Interviewer: The target is a META domain-containing protein: MKRILTLFILGLLFSCTEKEEIPRSDEFLINTLTTEQWRLEFYEENGVERVGLFEGINFIFLSIGKVEVYRGTQLLGEGAWKTRTANRRVEFELSFGENSNFKELNGAYYQTFLANERLMFREIGGNSGKQISLKQL

The starting minibinder is: MNEEEVEQFKIFLEDMKYEFNKAKKYKNSKSKEKHKKFRRDIFRSYVKELDKRLKKNPEYYPIMFEEFDLDWDEIEEVLQ

In silico complex, binder last:
């Protein structure tokens, strides 16, 4: 009883001061990406779901701008990532090499969702219709 | 709520509407069942987050009613 009421009151009293989940700059996305590991749970291109190409892989985003791709402890590939705040959104770019098995994921994206251990991106411009959902491990 | 917070919530609602339309499109399509499920699950994530924000801060309600034109009955139907 006391614990439930205390949580409710604190939530109401501090709703304007708490650290909300709404991203406002790419700094928050950088911190989120680099402190966790991520599983690709959804990838669509041109209306076709293609996550099966990447089944069982994890992404590790390093603060130096490198992304590593693993299956278990095995390094499968590497690429570059970067972020910026532009056009009232947080933007995210992936760049794997031309000979990479992961080059289909290349592109510039804007973040559309970050909550409940999920992080979602949609391609800027949309010609290929790429959309990514990552699940926090 | 300040202007930036209101703008970010409007952007969230716009993205939610996009995902609603996608989930609705795929619900009765010939796409693979796994694909339909992911589209529905993506949209459900937005619905859960909206519910969380509304419960936490009632100031979202007037903004939602002005900006969000989706029928709640349609939302429930898409999530079935």
């Amino acid at each position: 009883m006391k614990r439930i009421l205390t949580l409710f009151i604190l939530g109401l009293l501090f709703s304007c001061t708490e650290k909300e989940e709404i991203p406002r700059s790419d700094e928050f996305l950088i911190n989120t990406l680099t402190t966790e590991q991520w599983r690709l749970e959804f990838y669509e291109e041109n209306g076709v779901e293609r996550v099966g190409l990447f089944e069982g892989i994890n992404f590790i985003f390093l603060s130096i701008g490198k992304v590593e791709v693993y299956r278990g402890t095995q390094l499968l590939g590497e690429g570059a990532w970067k972020t910026r705040t532009a056009n009232r959104r947080v933007e995210f770019e992936l760049s794997f090499g031309e000979n990479s098995n992961f080059k289909e994921l290349n592109g510039a994206y804007y973040q559309t969702f970050l909550a409940n251990e999920r992080l979602m991106f949609r391609e800027i411009g949309g010609n290929s219709g790429k959309q990514i959902s990552l699940k926090q491990l | 709520m300040n202007e930036e917070e209101v703008e970010q919530f409007k952007i969230f609602l716009e993205d939610m509407k996009y995902e609603f339309n996608k989930a609705k499109k795929y619900k009765n399509s010939k796409s693979k069942e796994k694909h339909k499920k992911f589209r529905r699950d993506i949209f459900r994530s937005y619905v859960k987050e909206l519910d969380k924000r509304l419960k936490k801060n009632p100031e979202y309600y007037p903004i939602m009613f002005e900006e969000f034109d989706l029928d709640w009955d349609e939302i429930e139907e898409v999530l079935q």

All structures and effects on binding discussed here are computed predictions, not laboratory measurements.

Does Asp15→Glu/Lys34→Ile/Phe38→Ile in the binder leave binding intact?

Designer: No, predicted binding is far worse. Asp15 forms salt bridges with target Arg89 and Arg122, while the longer Glu keeps only the second. Ile38 still contacts target Glu41 and Phe42, and Ile34 has no steady partner. The pose shifts, and no single mutation can be blamed.

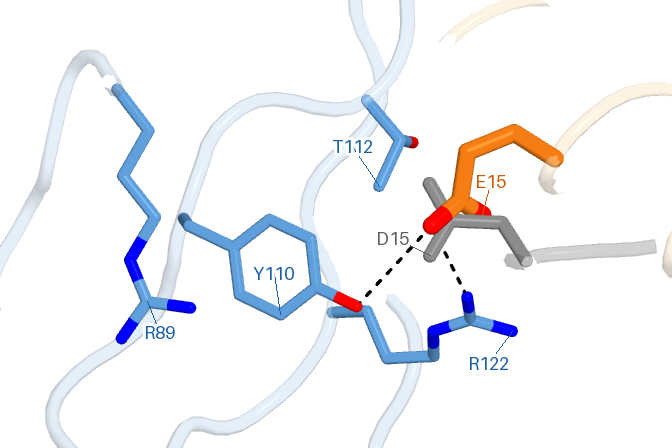
Asp15→Glu near target Arg89 and Arg122, with the old side chain gray, the new orange and target residues blue. Dashes in these pictures mark polar contacts in a single prediction; a bond that most other predictions lack is treated as absent in the text.

Interviewer: How does Ile42→Ser/Arg53→Lys/Tyr60→Glu compare with the best design so far?

Designer: It is predicted to roughly match it, so the starting design stays. The small Ser42 keeps target Met120 but loses Phe42, and positions 53 and 60 leave target Ile22. A new salt bridge from binder Lys22 to target Glu44 may compensate.

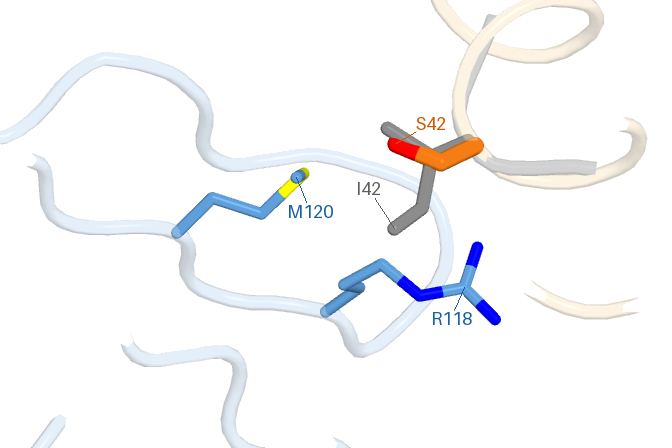
Ile42→Ser near target Arg118 and Met120, with the old binder overlaid on the new pose.

Interviewer: Would Ile11→Val/Tyr46→Phe hold the target more firmly?

Designer: No, less firmly, by prediction. Phe46 still rests against target Phe113 but, lacking a hydroxyl, loses the hydrogen bonds to target Thr112. Val11 keeps contact with target Arg88. The pose also shifts, separating binder Phe12 from Phe113, so the cause is uncertain.

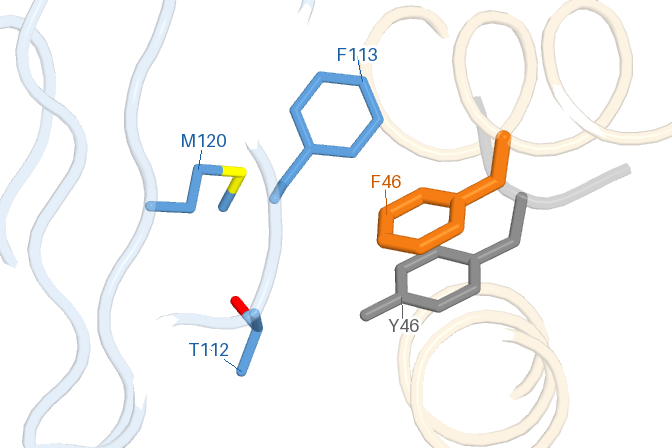
Tyr46→Phe near target Thr112, Phe113 and Met120.

Interviewer: Asn21→Asp/Arg39→Trp would impair recognition. True?

Designer: True, modelled recognition suffers. Arg39 forms a salt bridge with target Glu44 and a hydrogen bond with Gln131. Neutral, bulky Trp trades these for packing against target Met120 and Gln131. Position 21 has no steady contact either way.

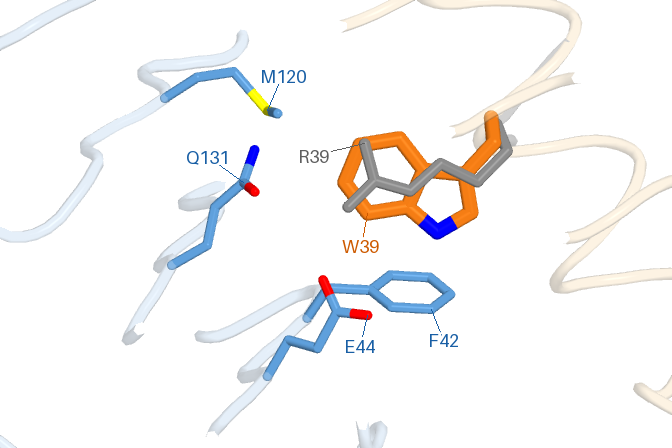
Arg39→Trp near target Glu44, Met120 and Gln131, with the old binder overlaid on the new pose.

Interviewer: Is the Arg39→Trp/Arg53→Ile mutant worse at binding than the best design so far?

Designer: Yes, it is predicted to be worse. Trp39 contacts target Phe42 this time, and Ile53 only grazes target Ile22. Both Trp39 mutants lose the links from binder positions 35 and 39 to target Glu44, suggesting that extra packing cannot replace them.

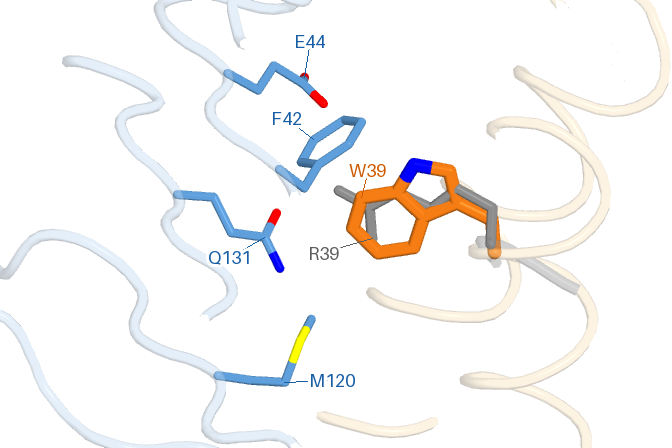
Arg39→Trp near target Phe42 and Glu44, with the old binder overlaid on the new pose.

Interviewer: Does binding survive Phe12→Thr/Lys22→Leu intact?

Designer: No, computed binding falls sharply. Thr12 gives up aromatic packing against target Phe113 for a hydrogen bond to Arg24. Position 22 only brushes the target before and after, so the missing ring seems the likelier cause.

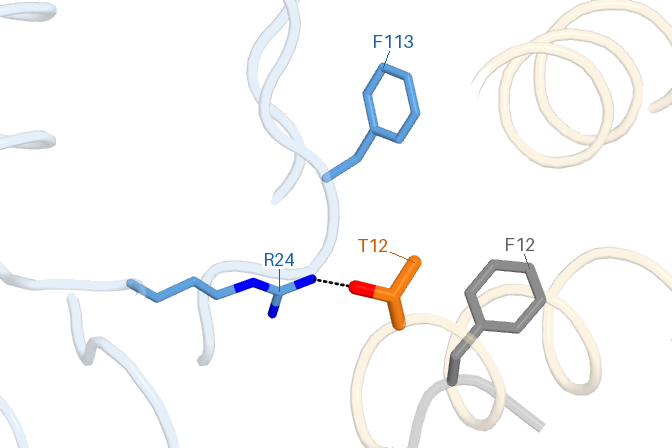
Phe12→Thr near target Arg24 and Phe113.

Interviewer: How do you rate Asp15→Trp/Arg53→Val?

Designer: Far below the best design so far, in the prediction. No reliable pose emerges, so the new contacts are unknown. Plausibly, a large neutral ring fits poorly where Asp15 pairs with target Arg89 and Arg122, though replacing Arg53 beside target Ile22 may contribute.

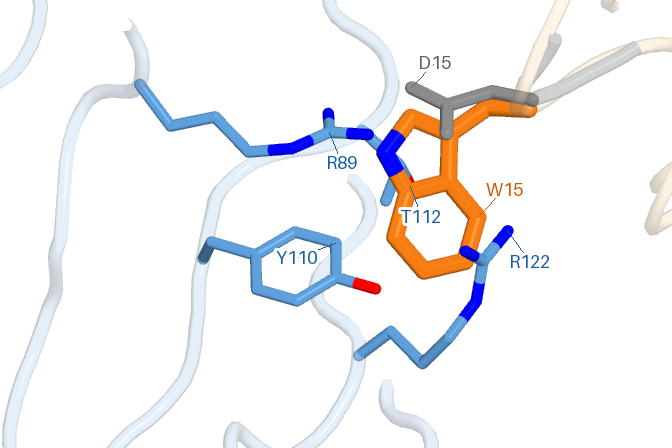
Asp15→Trp overlaid on the earlier pose, near target Arg89 and Arg122.

Interviewer: Would Lys34→Arg/Tyr46→Phe give a firmer hold?

Designer: Yes, the predicted hold is firmer, and both mutations carry forward. Lys34 only skims target Val51, whereas Arg forms a salt bridge with target Glu49. Phe46 again keeps target Phe113 and loses Thr112, so those hydrogen bonds appear dispensable here. Neither mutation is tested alone.

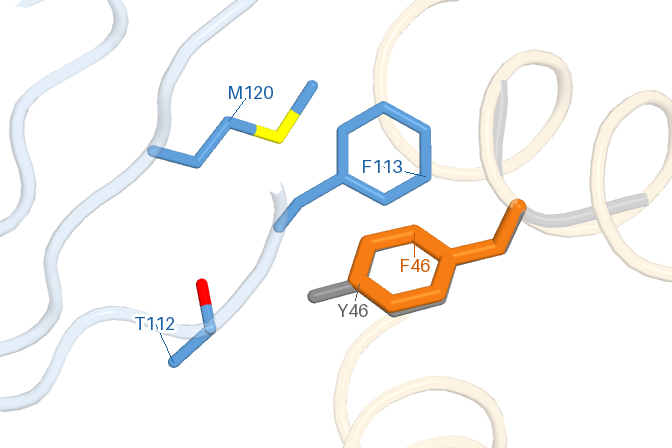
Tyr46→Phe beside target Thr112, Phe113 and Met120.

Interviewer: Is it true that Tyr18→Ser/Tyr26→Thr would impair recognition?

Designer: Yes, severely, according to the prediction. Ser18 replaces ring packing against target Arg122 with a hydrogen bond, and Thr26 loses tyrosine's hydrogen bond to the target Gly47 backbone. Arg122 also loses its salt bridge with binder Asp15 and lies near binder Lys22, a probable repulsion.

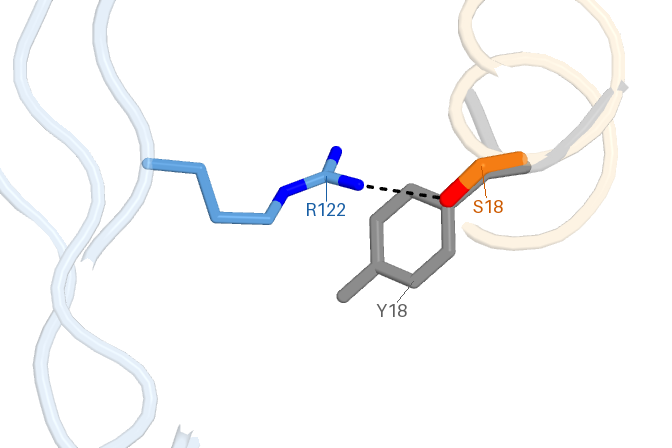
Tyr18→Ser near target Arg122, with the old binder overlaid on the new pose.

Interviewer: Does Arg34→Lys/Phe38→Lys bind worse than the best design so far?

Designer: Yes, it is predicted to be far worse, with no dependable pose. The outgoing Arg34 pairs with target Glu49, and Phe38 lies against target Glu41 and Phe42. A charged lysine may be a poor substitute for that nonpolar packing.

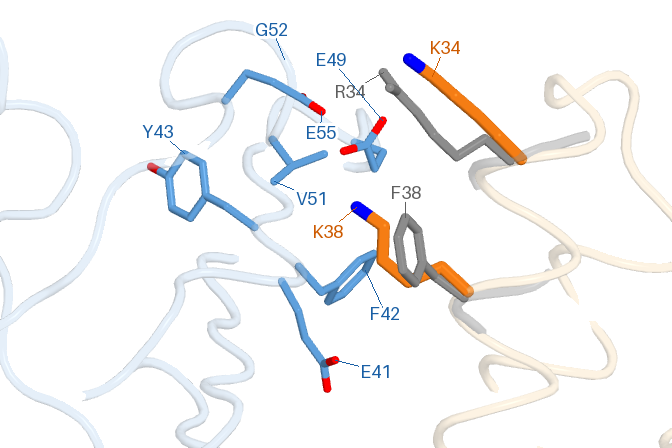
Arg34→Lys/Phe38→Lys overlaid on the earlier pose, near target Glu41, Phe42 and Glu49.

Interviewer: Does Gln8→Trp/Tyr18→Ile preserve binding?

Designer: No, modelled binding is much poorer. Trp8 lies against target Pro23 and Arg24 but loses glutamine's hydrogen bond to the target Arg88 backbone. Ile18 still touches target Arg122, yet binder Lys22 again approaches that like charge. Both Tyr18 replacements suggest that a flat ring suits this arginine.

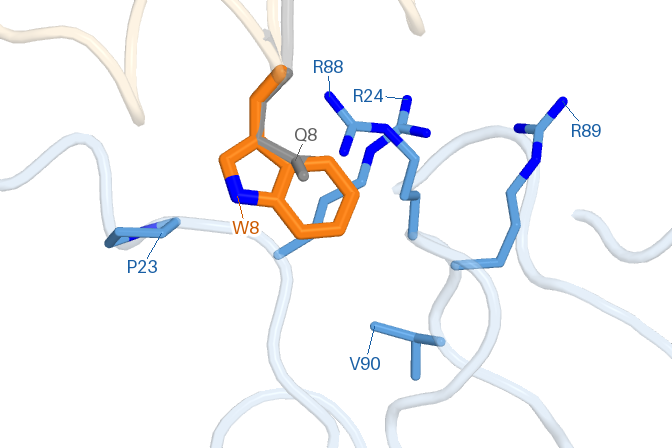
Gln8→Trp near target Pro23, Arg24 and Arg88.

Interviewer: How does Phe38→Met/Asp41→Ser measure up?

Designer: It is predicted to outperform the best design so far, and both mutations stay. Flexible, nonpolar Met38 retains the contacts with target Glu41 and Phe42. Binder Asp41 hardly meets target Arg118, whereas Ser hydrogen-bonds to it through backbone and side chain. Binder Phe46 also gains target Met120. Either mutation could be responsible.

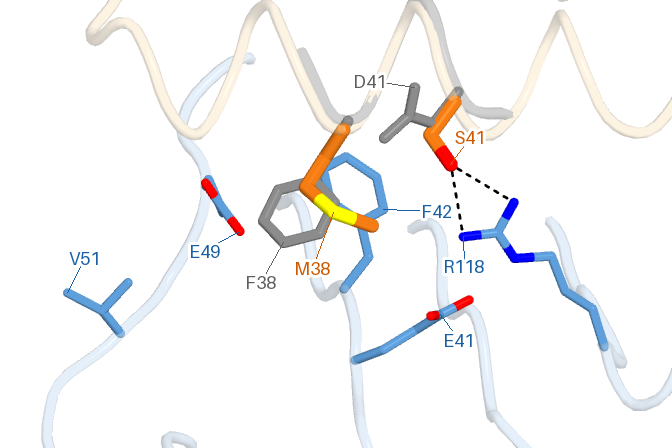
Phe38→Met/Asp41→Ser near target Glu41, Phe42 and Arg118.

Interviewer: With Asp15→Tyr/Ser45→Tyr, would the binder grip more firmly?

Designer: No, the expected grip is far weaker, and no pose is trustworthy. Tyr15 removes the charge facing target Arg89 and Arg122. Ser45 sits against target Phe113 and hydrogen-bonds to Arg118, where a large ring may not fit.

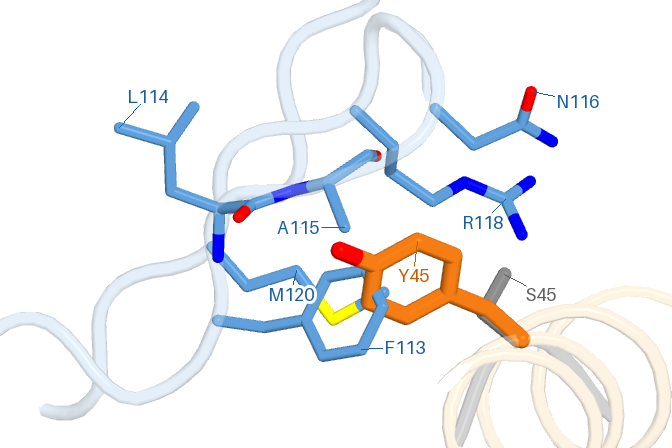
Ser45→Tyr overlaid on the earlier pose, near target Phe113 and Arg118.

Interviewer: Gln8→Glu/Asp15→Val would hurt recognition. True?

Designer: True, predicted recognition declines. Val15 still touches target Thr112 but cannot form salt bridges, and Glu8 leaves the target Arg88 backbone for Ile22. In the shifted pose, binder Glu14 pairs with target Arg122, perhaps softening the loss.

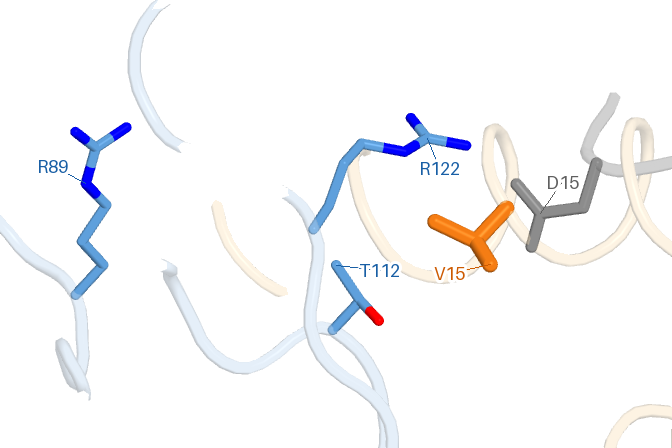
Asp15→Val near target Arg89, Thr112 and Arg122.

Interviewer: Is Glu5→Gln/Ile42→Leu/Asp51→Lys a worse binder?

Designer: No, it is predicted to be better, and all three mutations are kept. Leu42 retains target Phe42 and Met120 and adds Arg118, perhaps through its different branching. Gln5 removes a negative charge and now grazes target Glu20 and Glu21, while position 51 makes no steady contact. Binder Asp15 gains a salt bridge to target Arg24, and binder Tyr60 a hydrogen bond to Glu21. The credit cannot be divided.

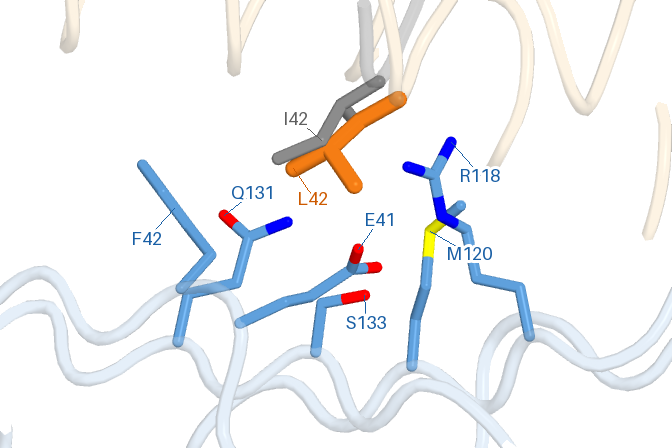
Ile42→Leu near target Phe42, Arg118 and Met120.

Interviewer: Does Arg34→Lys/Tyr60→Phe leave binding intact?

Designer: Yes, predicted binding is essentially unchanged, and the mutant is not adopted. Lys34 loses the salt bridges to target Glu49 and Glu55, and Phe60 loses target Glu21. The contacts do not explain why this costs so little.

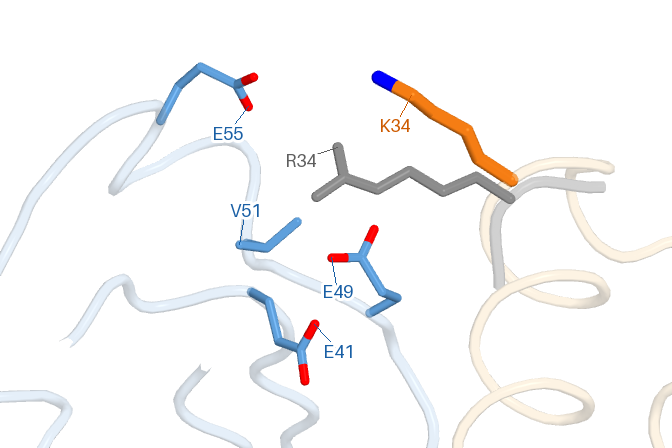
Arg34→Lys near target Glu49 and Glu55.

Interviewer: Which design is best overall?

Designer: The one carrying Glu5→Gln/Lys34→Arg/Phe38→Met/Asp41→Ser/Ile42→Leu/Tyr46→Phe/Asp51→Lys. It is predicted to bind far better than the start, with a confidently modelled interface. Its sequence is: MNEEQVEQFKIFLEDMKYEFNKAKKYKNSKSKERHKKMRRSLFRSFVKELKKRLKKNPEYYPIMFEEFDLDWDEIEEVLQ

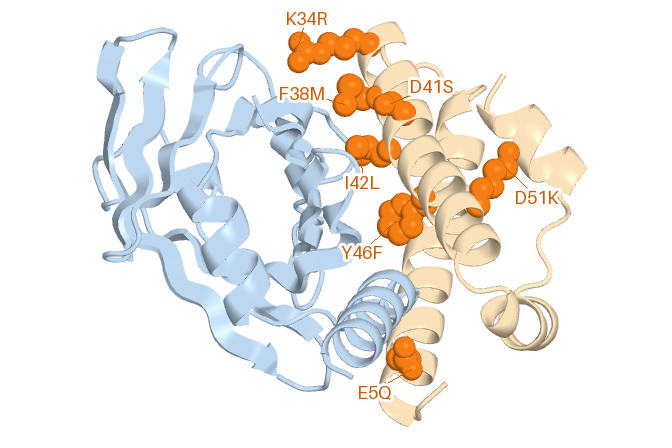
The final complex, with the target pale blue, the binder pale orange and mutated side chains as orange spheres.

Interviewer: What does this target want from a binder?

Designer: On the binder's first helix, the predictions favor a short acid, Asp15, among target Arg24, Arg89 and Arg122. They also favor rings at 12 and 18, against target Phe113 and Arg122, and Gln8 at the target Arg88 backbone.

On the second helix, they favor nonpolar Met38, Leu42 and Phe46 across target Phe42, Met120 and Phe113. Small hydrogen-bonding serines at 41 and 45 suit target Arg118, and binder Arg39 suits target Glu44. Binder Arg34 and Tyr60 appear less essential.

The predictions argue against replacing Asp15, removing the rings at 12 or 18, or placing lysine at 38, tryptophan at 39 or tyrosine at 45. Because every mutant combines mutations, each preference remains an inference.